Engineer: The target is a nickel-binding protein from Paraburkholderia: MSYVVVERSFPTPQSDADLSVVEDRLAACSDLHGIVWKRSVVSIDRMHMICEYEAPDAETVRKVQREGSSVFDHIWSGDVIES

The starting antibody Fv, numbered sequentially along each chain, is: VH: QVQLQESGPGLVKPSETLSLTCTVSGGPVLSLGYYLGWIRQPPGKGLEWIGSIYLSGRTVYNPSLKSRVTISVDTSKNQFSLKMNSMTAADTAVYYCARLLRKKIRRPGGDPGDNRSYWGQGTLVTVSS VL: QSALTQPPSVSGAPGQRVAISCTGSSAYIGRNYLLHWYQQLPRTAPKLLIYGSSNRPSGVPDRFSGSQSGTSASLVITGLQPEDEADYFCQSLRRSSSLSVFGTGTKVTVL

Predicted starting complex, target first:
């Protein structure tokens, strides 16, 4: 299992409903591939978002994002450092 | 403060369809971090989740009930509804609508004050000829 | 057979500690699930007591605490008070699919 980060930029500010659609579109495919959502951070202007997952690897997350027609800029794996 | 209220018939004949409506006041019917659900409780027994509807419009149903349940939302009226076909005596229960926590939301400057559930008072539905 | 099992009842004297378990297979509880606890006072609707296994909503006394290890979760009430006499339910919510199930329920009796 890896900790995977997805970076997203949107052409317009995203409402709560817009963000919910992205999440739900990904839900079934994520479940099938063993991807667990952990946390998301949305910028104050609603134009940028970081989503964090536990997943088999970053390529699995990339596949699911593409299958769900999700907007993303970068997808990468990393270690978690927290206080 | 968000409040929920169930409305609909208290008596349903066997084989007929139950229709219930939940009216939400004090806030939007759908919001991020929450989902809307229907839960029932037979007298003296436990809670059974019937199904849910999300801000995206997606519905999810209890597999044991899925074939006869439909949940919908009308955002213009700030309401959501339950339709359950083919009622039997085993469906006699108190039916609750609820706005339930799906995800923790945090904002700068501390924890949000609204990480709680909101339930209607419940409505008894009796299935009897 | 219920997907999430709780003891049917627990009891304690005022001031004592009681614990309520919530267990099931990995198909219903675990890392892919959020776990919540609800308190249902007599003849009332349930109220969220613990969310995400261990977090207390504002207004819930700190004598209520929750924990989870794998497919087993626990709600603990310390300093038991007469008003804690109620039914308690766990709920498991699949993070991705949002399928949900409630535990079998536990009646807490204050002696």
């Amino acid at each position: 299992m890896s900790y995977v980060v997805v970076e997203r930029s949107f052409p317009t500010p995203q409402s709560d409903a817009d963000l919910s659609v992205v999440e739900d579109r990904l839900a079934a495919c994520s479940d099938l591939h063993g991807i667990v959502w952990k946390r998301s951070v949305v910028s104050i202007d609603r134009m940028h978002m970081i989503c964090e997952y536990e997943a088999p690897d970053a390529e699995t997350v990339r596949k699911v994002q593409r299958e769900g027609s999700s907007v993303f800029d970068h997808i990468w794996s990393g270690d978690v450092i927290e206080s | 403060q968000v409040q929920l209220q169930e409305s609909g018939p208290g008596l349903v004949k066997p084989s007929e369809t139950l229709s219930l409506t939940c009216t939400v006041s004090g806030g939007p019917v759908l919001s991020l971090g929450y989902y809307l659900g229907w839960i029932r409780q037979p007298p003296g027994k436990g809670l059974e989740w019937i199904g849910s509807i999300y801000l995206s419009g997606r519905t999810v149903y209890n597999p044991s009930l899925k074939s006869r349940v439909t949940i919908s939302v009308d955002t213009s009226k700030n309401q959501f509804s339950l339709k359950m076909n083919s009622m039997t005596a085993a469906d006699t229960a108190v039916y609750y609508c609820a706005r339930l926590l799906r995800k923790k939301i945090r904002r700068p400057g501390g924890d949000p004050g609204d990480n709680r559930s909101y339930w209607g008072q419940g409505t008894l539905v009796t299935v009897s000829s | 057979q219920s997907a999430l099992t709780q003891p049917p009842s627990v009891s304690g004297a005022p001031g004592q500690r009681v614990a309520i378990s919530c267990t099931g297979s990995s198909a219903y509880i675990g890392r892919n699930y959020l776990l919540h606890w609800y308190q249902q006072l007599p003849r009332t609707a349930p109220k969220l007591l613990i969310y995400g296994s261990s977090n207390r909503p504002s207004g819930v006394p700190d004598r209520f605490s929750g924990s989870q290890s794998g497919t087993s979760a626990s709600l603990v009430i310390t300093g038991l008070q007469p008003e804690d006499e109620a039914d308690y339910f766990c709920q498991s919510l699949r993070r991705s699919s949002s399928l949900s199930v409630f535990g079998t329920g536990t009646k807490v009796t204050v002696l």

Analyst: Every structure and binding outcome here is computed rather than measured.

Engineer: What do heavy L32V, L55F and R102W do in the first trial?

Analyst: Both leucines rest against target D16, heavy L55 also meets target A17 and S20, and heavy R102 forms salt bridges with target E23 and D24. Predicted affinity falls, so the starting design stays. The variant cannot be placed reliably, but removing a positive charge beside two acids may contribute.

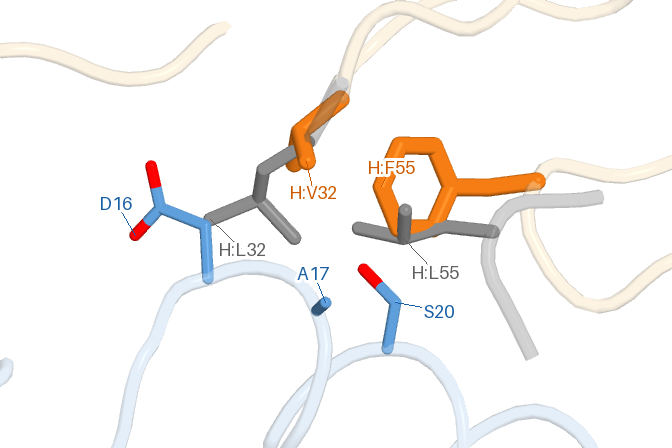
Heavy L55F and L32V near target D16, A17 and S20, with old side chains gray, new ones orange and target residues blue. The close-ups each come from a single predicted structure, whose polar contacts are dashed; the description keeps to bonds found in a majority of the models.

Engineer: What about heavy L55W and S56R with light S96M?

Analyst: Heavy L55 covers target D16, A17 and S20; heavy S56 hydrogen-bonds to target S20 and D24 and touches V21; light S96 meets target A27 and D31. Computed binding goes down sharply, and the mutations are dropped. The new geometry is uncertain, though larger side chains could crowd this helical surface.

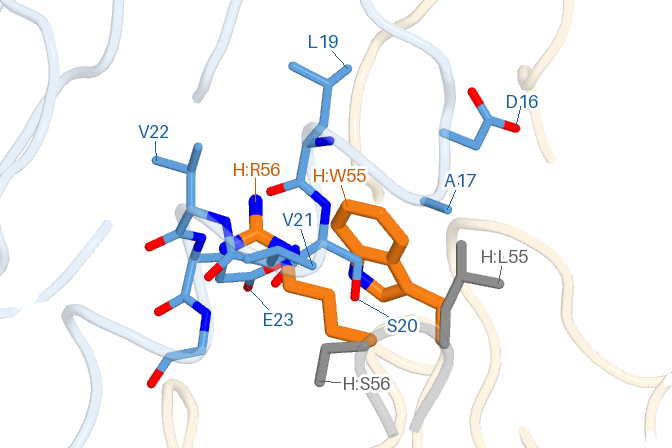
Heavy S56R and L55W, overlaid on the earlier pose, beside target D16, A17 and L19 through D24.

Engineer: And heavy Y54L, K103Y and R116N?

Analyst: Only heavy K103 has steady contacts, pairing with target E23 and lying against W37. Predicted affinity rises, making this the best design so far. Heavy Y103 keeps target W37, and heavy L54 grazes target D24, although heavy R58 loses its salt bridge and light S96 leaves target D31. Aromatic packing may help, but no mutation is isolated.

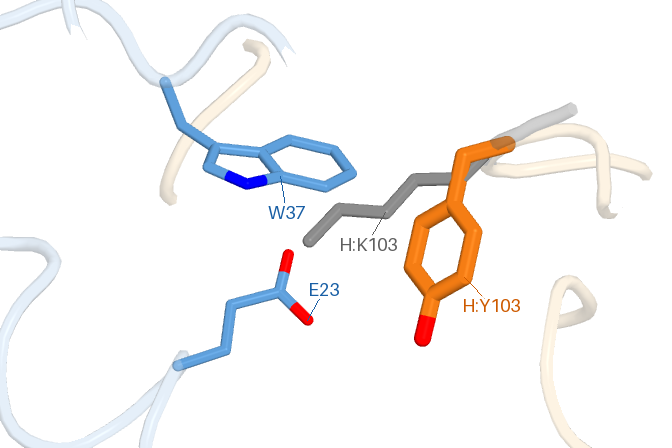
Heavy K103Y beside target E23 and W37.

Engineer: On that background, how do light N32Q and L34Y fare?

Analyst: Light N32 only brushes target V36, and light L34 has no stable partner. The pair is predicted to be advantageous and is kept. Light Q32 skims target D31, G34, I35 and V36, while light Y34 just reaches target W37. Hydrogen bonds appear from heavy Y103 to target E23 and from light R31 to the target G34 backbone, perhaps outweighing heavy R102's lost bridge to target D24.

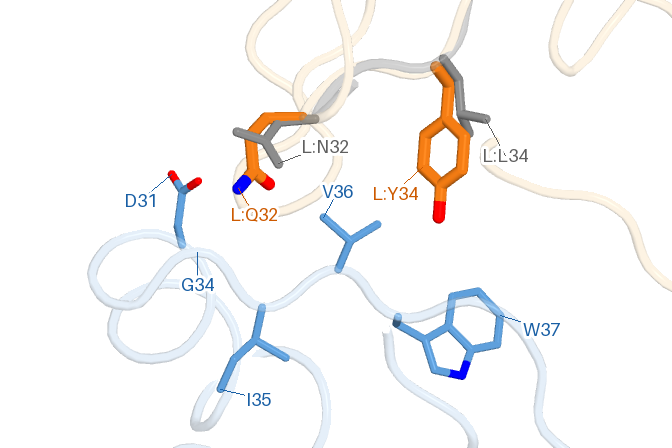
Light N32Q and L34Y with target D31 and G34 through W37.

Engineer: What does heavy R106T do alone?

Analyst: Heavy R106 sits near another positive charge, target R39. The mutation is predicted to be tolerated, with binding essentially unchanged, and is not adopted. Threonine makes no lasting contact, so the repulsion it removes probably matters little.

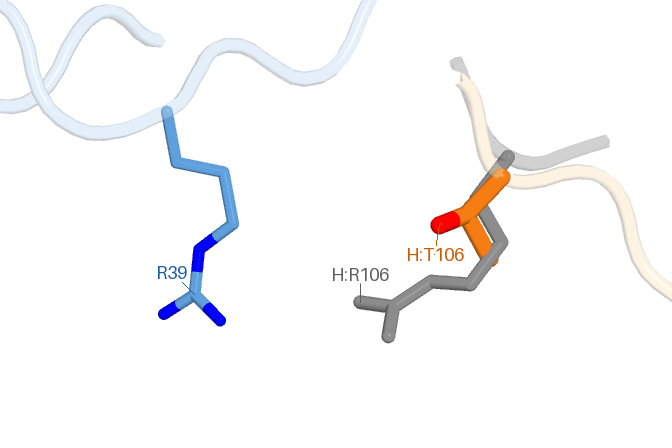
Heavy R106T near target R39.

Engineer: How about heavy S56M and R106D with light R94N?

Analyst: Heavy S56 hydrogen-bonds to target D24, heavy R106 neighbors target R39, and light R94 forms a salt bridge with target D31. The variant is predicted to bind more weakly and is set aside. Methionine lies against target A17 and V21, aspartate finds no partner, and asparagine hardly reaches target D31. Losing polar bonds to two acids is a plausible cause.

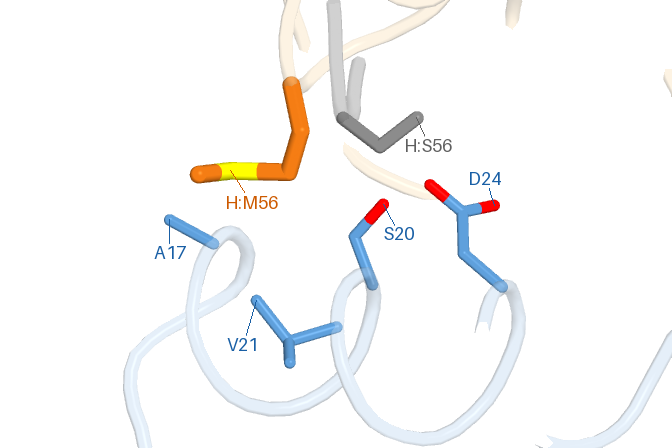
Heavy S56M among target A17, S20, V21 and D24.

Engineer: What follows from heavy L32N, L55K and R106W?

Analyst: The leucines cover the target's D16, A17 and S20 patch, and the arginine lies near target R39. Predicted affinity falls steeply, so none is kept. Heavy N32 hydrogen-bonds to target D16, but heavy K55 retains only that aspartate, heavy W106 has no steady contact, and light R31 loses its backbone bond. Reduced packing on the helix may be the cost.

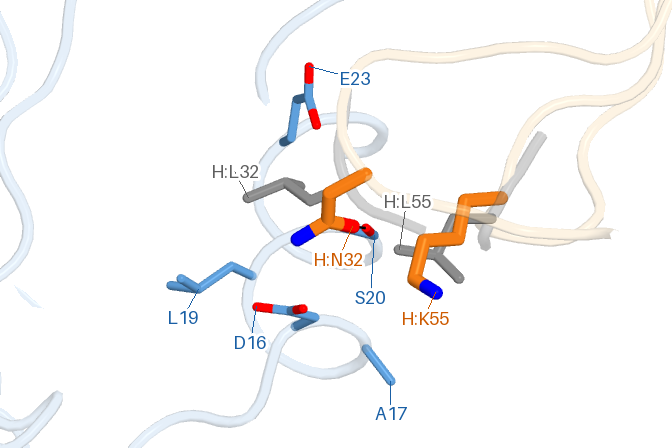
Heavy L55K and L32N with target D16, A17, L19, S20 and E23.

Engineer: And the trial with heavy Y34H and L36S?

Analyst: Neither of these CDR-H1 residues steadily touches the target. Computed binding goes up, and both are carried forward. The replacements also stay off the target, but heavy L32 gains target S20, and heavy R106 is no longer close to target R39. An indirect adjustment of the loops is possible.

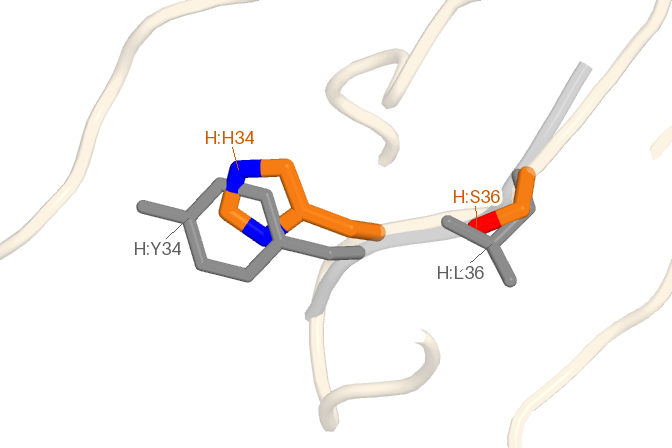
Heavy Y34H and L36S, with no target residue close enough to draw.

Engineer: What happens with heavy R102K and Y103K?

Analyst: Heavy R102 pairs with target E23, while heavy Y103 hydrogen-bonds to that glutamate and rests on it and target W37. The combination is predicted to diminish binding and is discarded. Heavy K103 bridges to target E23 and keeps W37, but heavy K102 disengages and heavy L32 loses target S20. One lysine seemingly holds the glutamate less well than arginine and tyrosine together.

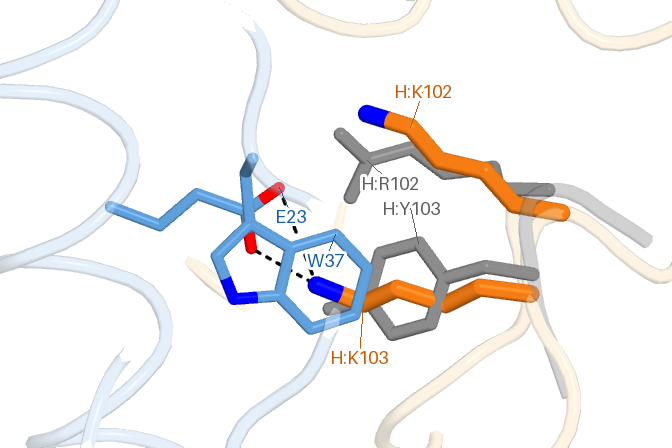
Heavy Y103K and R102K beside target E23 and W37.

Engineer: What about heavy L32K with light R95K?

Analyst: Heavy L32 contacts target D16 and S20; light R95 lies on target V36, near the like-charged K38. Predicted affinity falls, leaving the best design so far unchanged. Light K95 keeps the same neighbors. Heavy K32 gains a salt bridge to target E23 but gives up S20, to which heavy S56 also loses its backbone hydrogen bond. The added charge apparently cannot repay that looser fit.

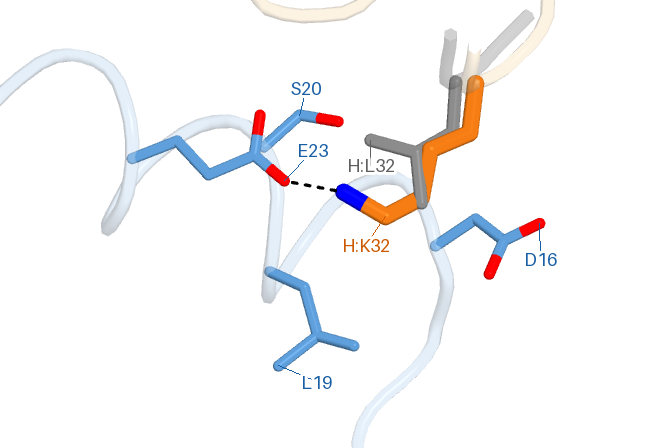
Heavy L32K with target D16, L19, S20 and E23.

Engineer: How do heavy S56Y and R58K turn out?

Analyst: Heavy S56 hydrogen-bonds to target S20 and D24, and heavy R58 again bridges to that aspartate and nestles against it. The pair is predicted to be damaging and is dropped. Both replacements still bond to target D24, but the backbone bond to target S20 disappears, and heavy L32 and Y103 lose some packing. Tyrosine may be too bulky here.

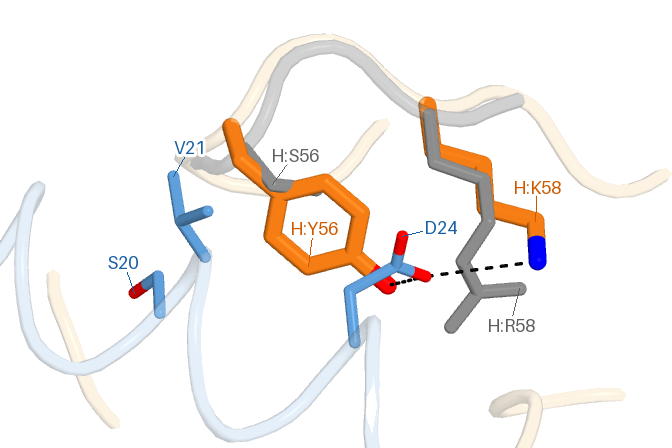
Heavy S56Y and R58K near target S20, V21 and D24.

Engineer: And heavy Y35G by itself?

Analyst: This CDR-H1 tyrosine has no persistent target contact. The mutation is predicted to boost binding and joins the best design so far. Glycine makes no steady contact either, so the contacts do not explain the gain.

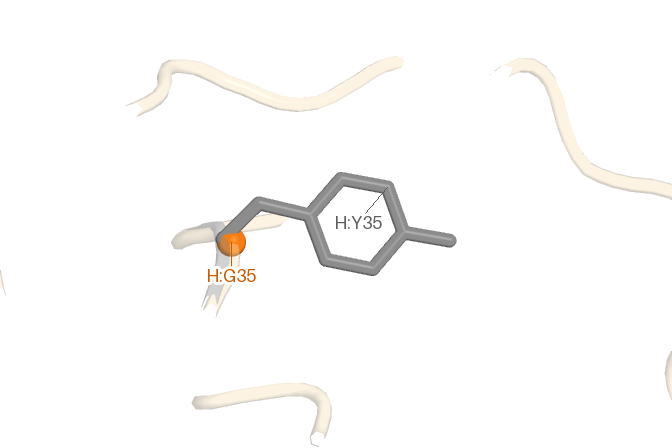
Heavy Y35G, with no target residue near enough to show.

Engineer: What comes of heavy L55Y with light Q32I?

Analyst: Heavy L55 sits on target D16, A17 and S20, while light Q32 brushes target D31 and G34 through V36. Computed binding goes down, and neither is retained. Tyrosine keeps the leucine's partners, but isoleucine grazes only target V36. Heavy L32 and S56 lose interactions with target S20, and light S96 loses packing against target D31, suggesting poorer seating of both chains.

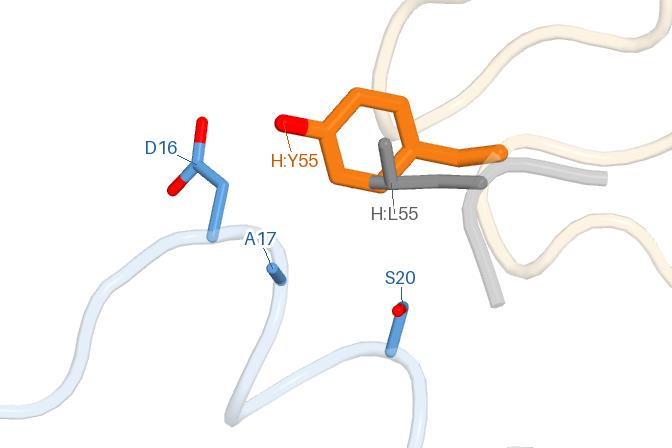
Heavy L55Y against target D16, A17 and S20.

Engineer: How about heavy L55F with light Y34R and S96P?

Analyst: Heavy L55 occupies that same patch, light Y34 skims target W37, and light S96 touches target A27 and hydrogen-bonds to D31. The variant is predicted to bind far more weakly and is rejected. Phenylalanine keeps the patch, arginine finds no partner, and proline meets target A27 and S30. Light S97 gains a bond to target D31, but heavy L32 and S56 again lose interactions with target S20. Proline's inability to donate a hydrogen bond may contribute.

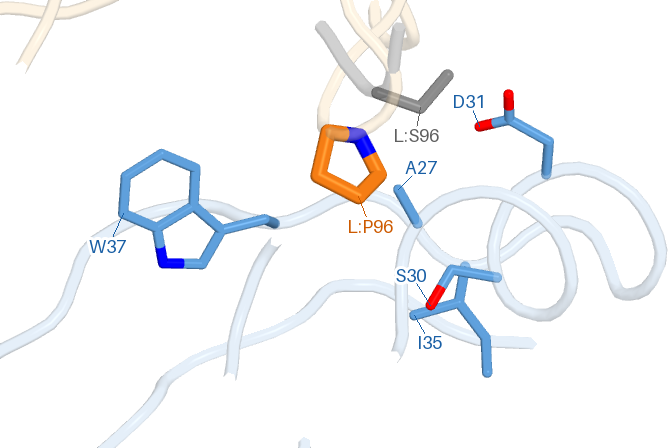
Light S96P with target A27, S30, D31, I35 and W37.

Engineer: What do heavy S56Y and R102Q do together?

Analyst: The serine bonds to target S20 and D24, and the arginine pairs with target E23. Predicted affinity falls greatly, so both are left behind. No dependable pose emerges, but extra bulk combined with a lost charge is a reasonable guess.

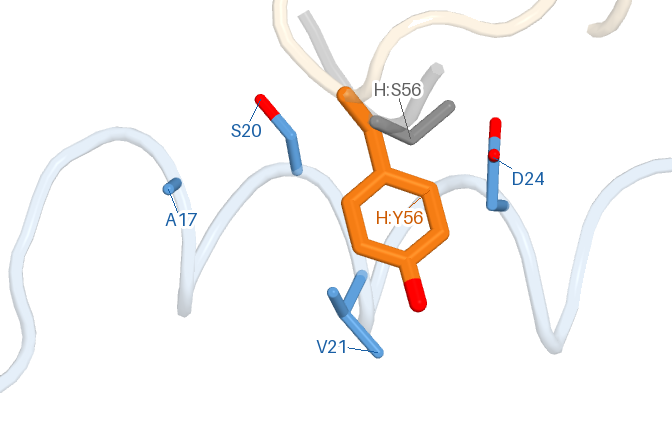
Heavy S56Y near target A17, S20, V21 and D24.

Engineer: And heavy R102K, Y103R and D111S?

Analyst: Heavy R102 and Y103 share target E23, the tyrosine also meets target W37, and heavy D111 has no stable partner. Computed binding goes down, and the set is not kept. Both new basic residues bridge to target E23, heavy R103 retains target W37, and heavy S111 stays unengaged. Tyrosine's packing and hydrogen bond may suit this spot better than another charge.

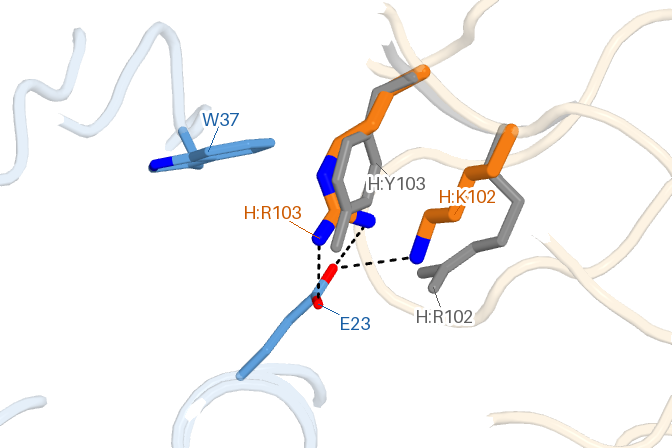
Heavy Y103R and R102K beside target E23 and W37.

Engineer: Which design is best overall?

Analyst: It carries heavy Y34H, Y35G, L36S, Y54L, K103Y and R116N with light N32Q and L34Y. It is predicted to bind far more tightly than the start, with a confidently modelled interface.

Its sequence is: VH: QVQLQESGPGLVKPSETLSLTCTVSGGPVLSLGHGSGWIRQPPGKGLEWIGSILLSGRTVYNPSLKSRVTISVDTSKNQFSLKMNSMTAADTAVYYCARLLRYKIRRPGGDPGDNNSYWGQGTLVTVSS VL: QSALTQPPSVSGAPGQRVAISCTGSSAYIGRQYYLHWYQQLPRTAPKLLIYGSSNRPSGVPDRFSGSQSGTSASLVITGLQPEDEADYFCQSLRRSSSLSVFGTGTKVTVL

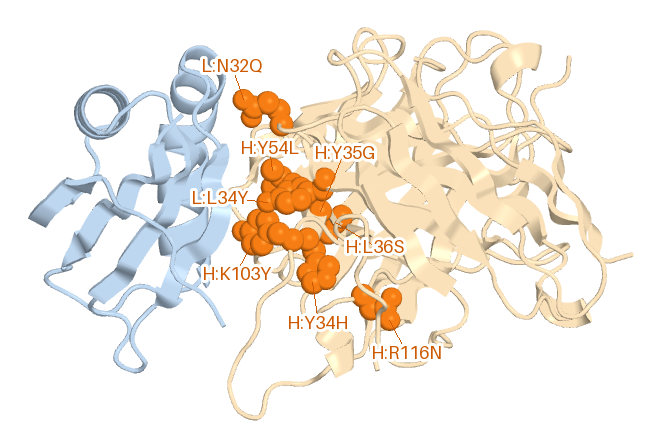
The final complex, with the target pale blue, the binder pale orange and side chains differing from the start as orange spheres.

Engineer: So what does this target want from a binder?

Analyst: The predictions favor compact side chains against the target helix around D16 to D24: leucines at heavy 32 and 55, and a hydrogen-bonding serine at heavy 56. Light S96 plays a similar part at target A27 and D31. They also favor tyrosine at heavy 103, spanning target E23 and W37.

Arginines meet the target's acids: heavy R58 with target D24, heavy R102 with target E23, and light R94 with target D31. Heavy R107 and light R31 pair with target D16 and E54 respectively, though neither is varied. Light R95 holds target V36 and the W37 backbone. Away from direct contact, smaller residues at heavy 34 to 36 are favored, with only glycine at 35 tested alone.

The predictions argue against aromatics or lysine at heavy 55, bulk at heavy 56, and replacing heavy L32, heavy R102 or light S96, although all these warnings come from combined mutations. They favor preserving close packing and hydrogen bonds over trading them for another salt bridge.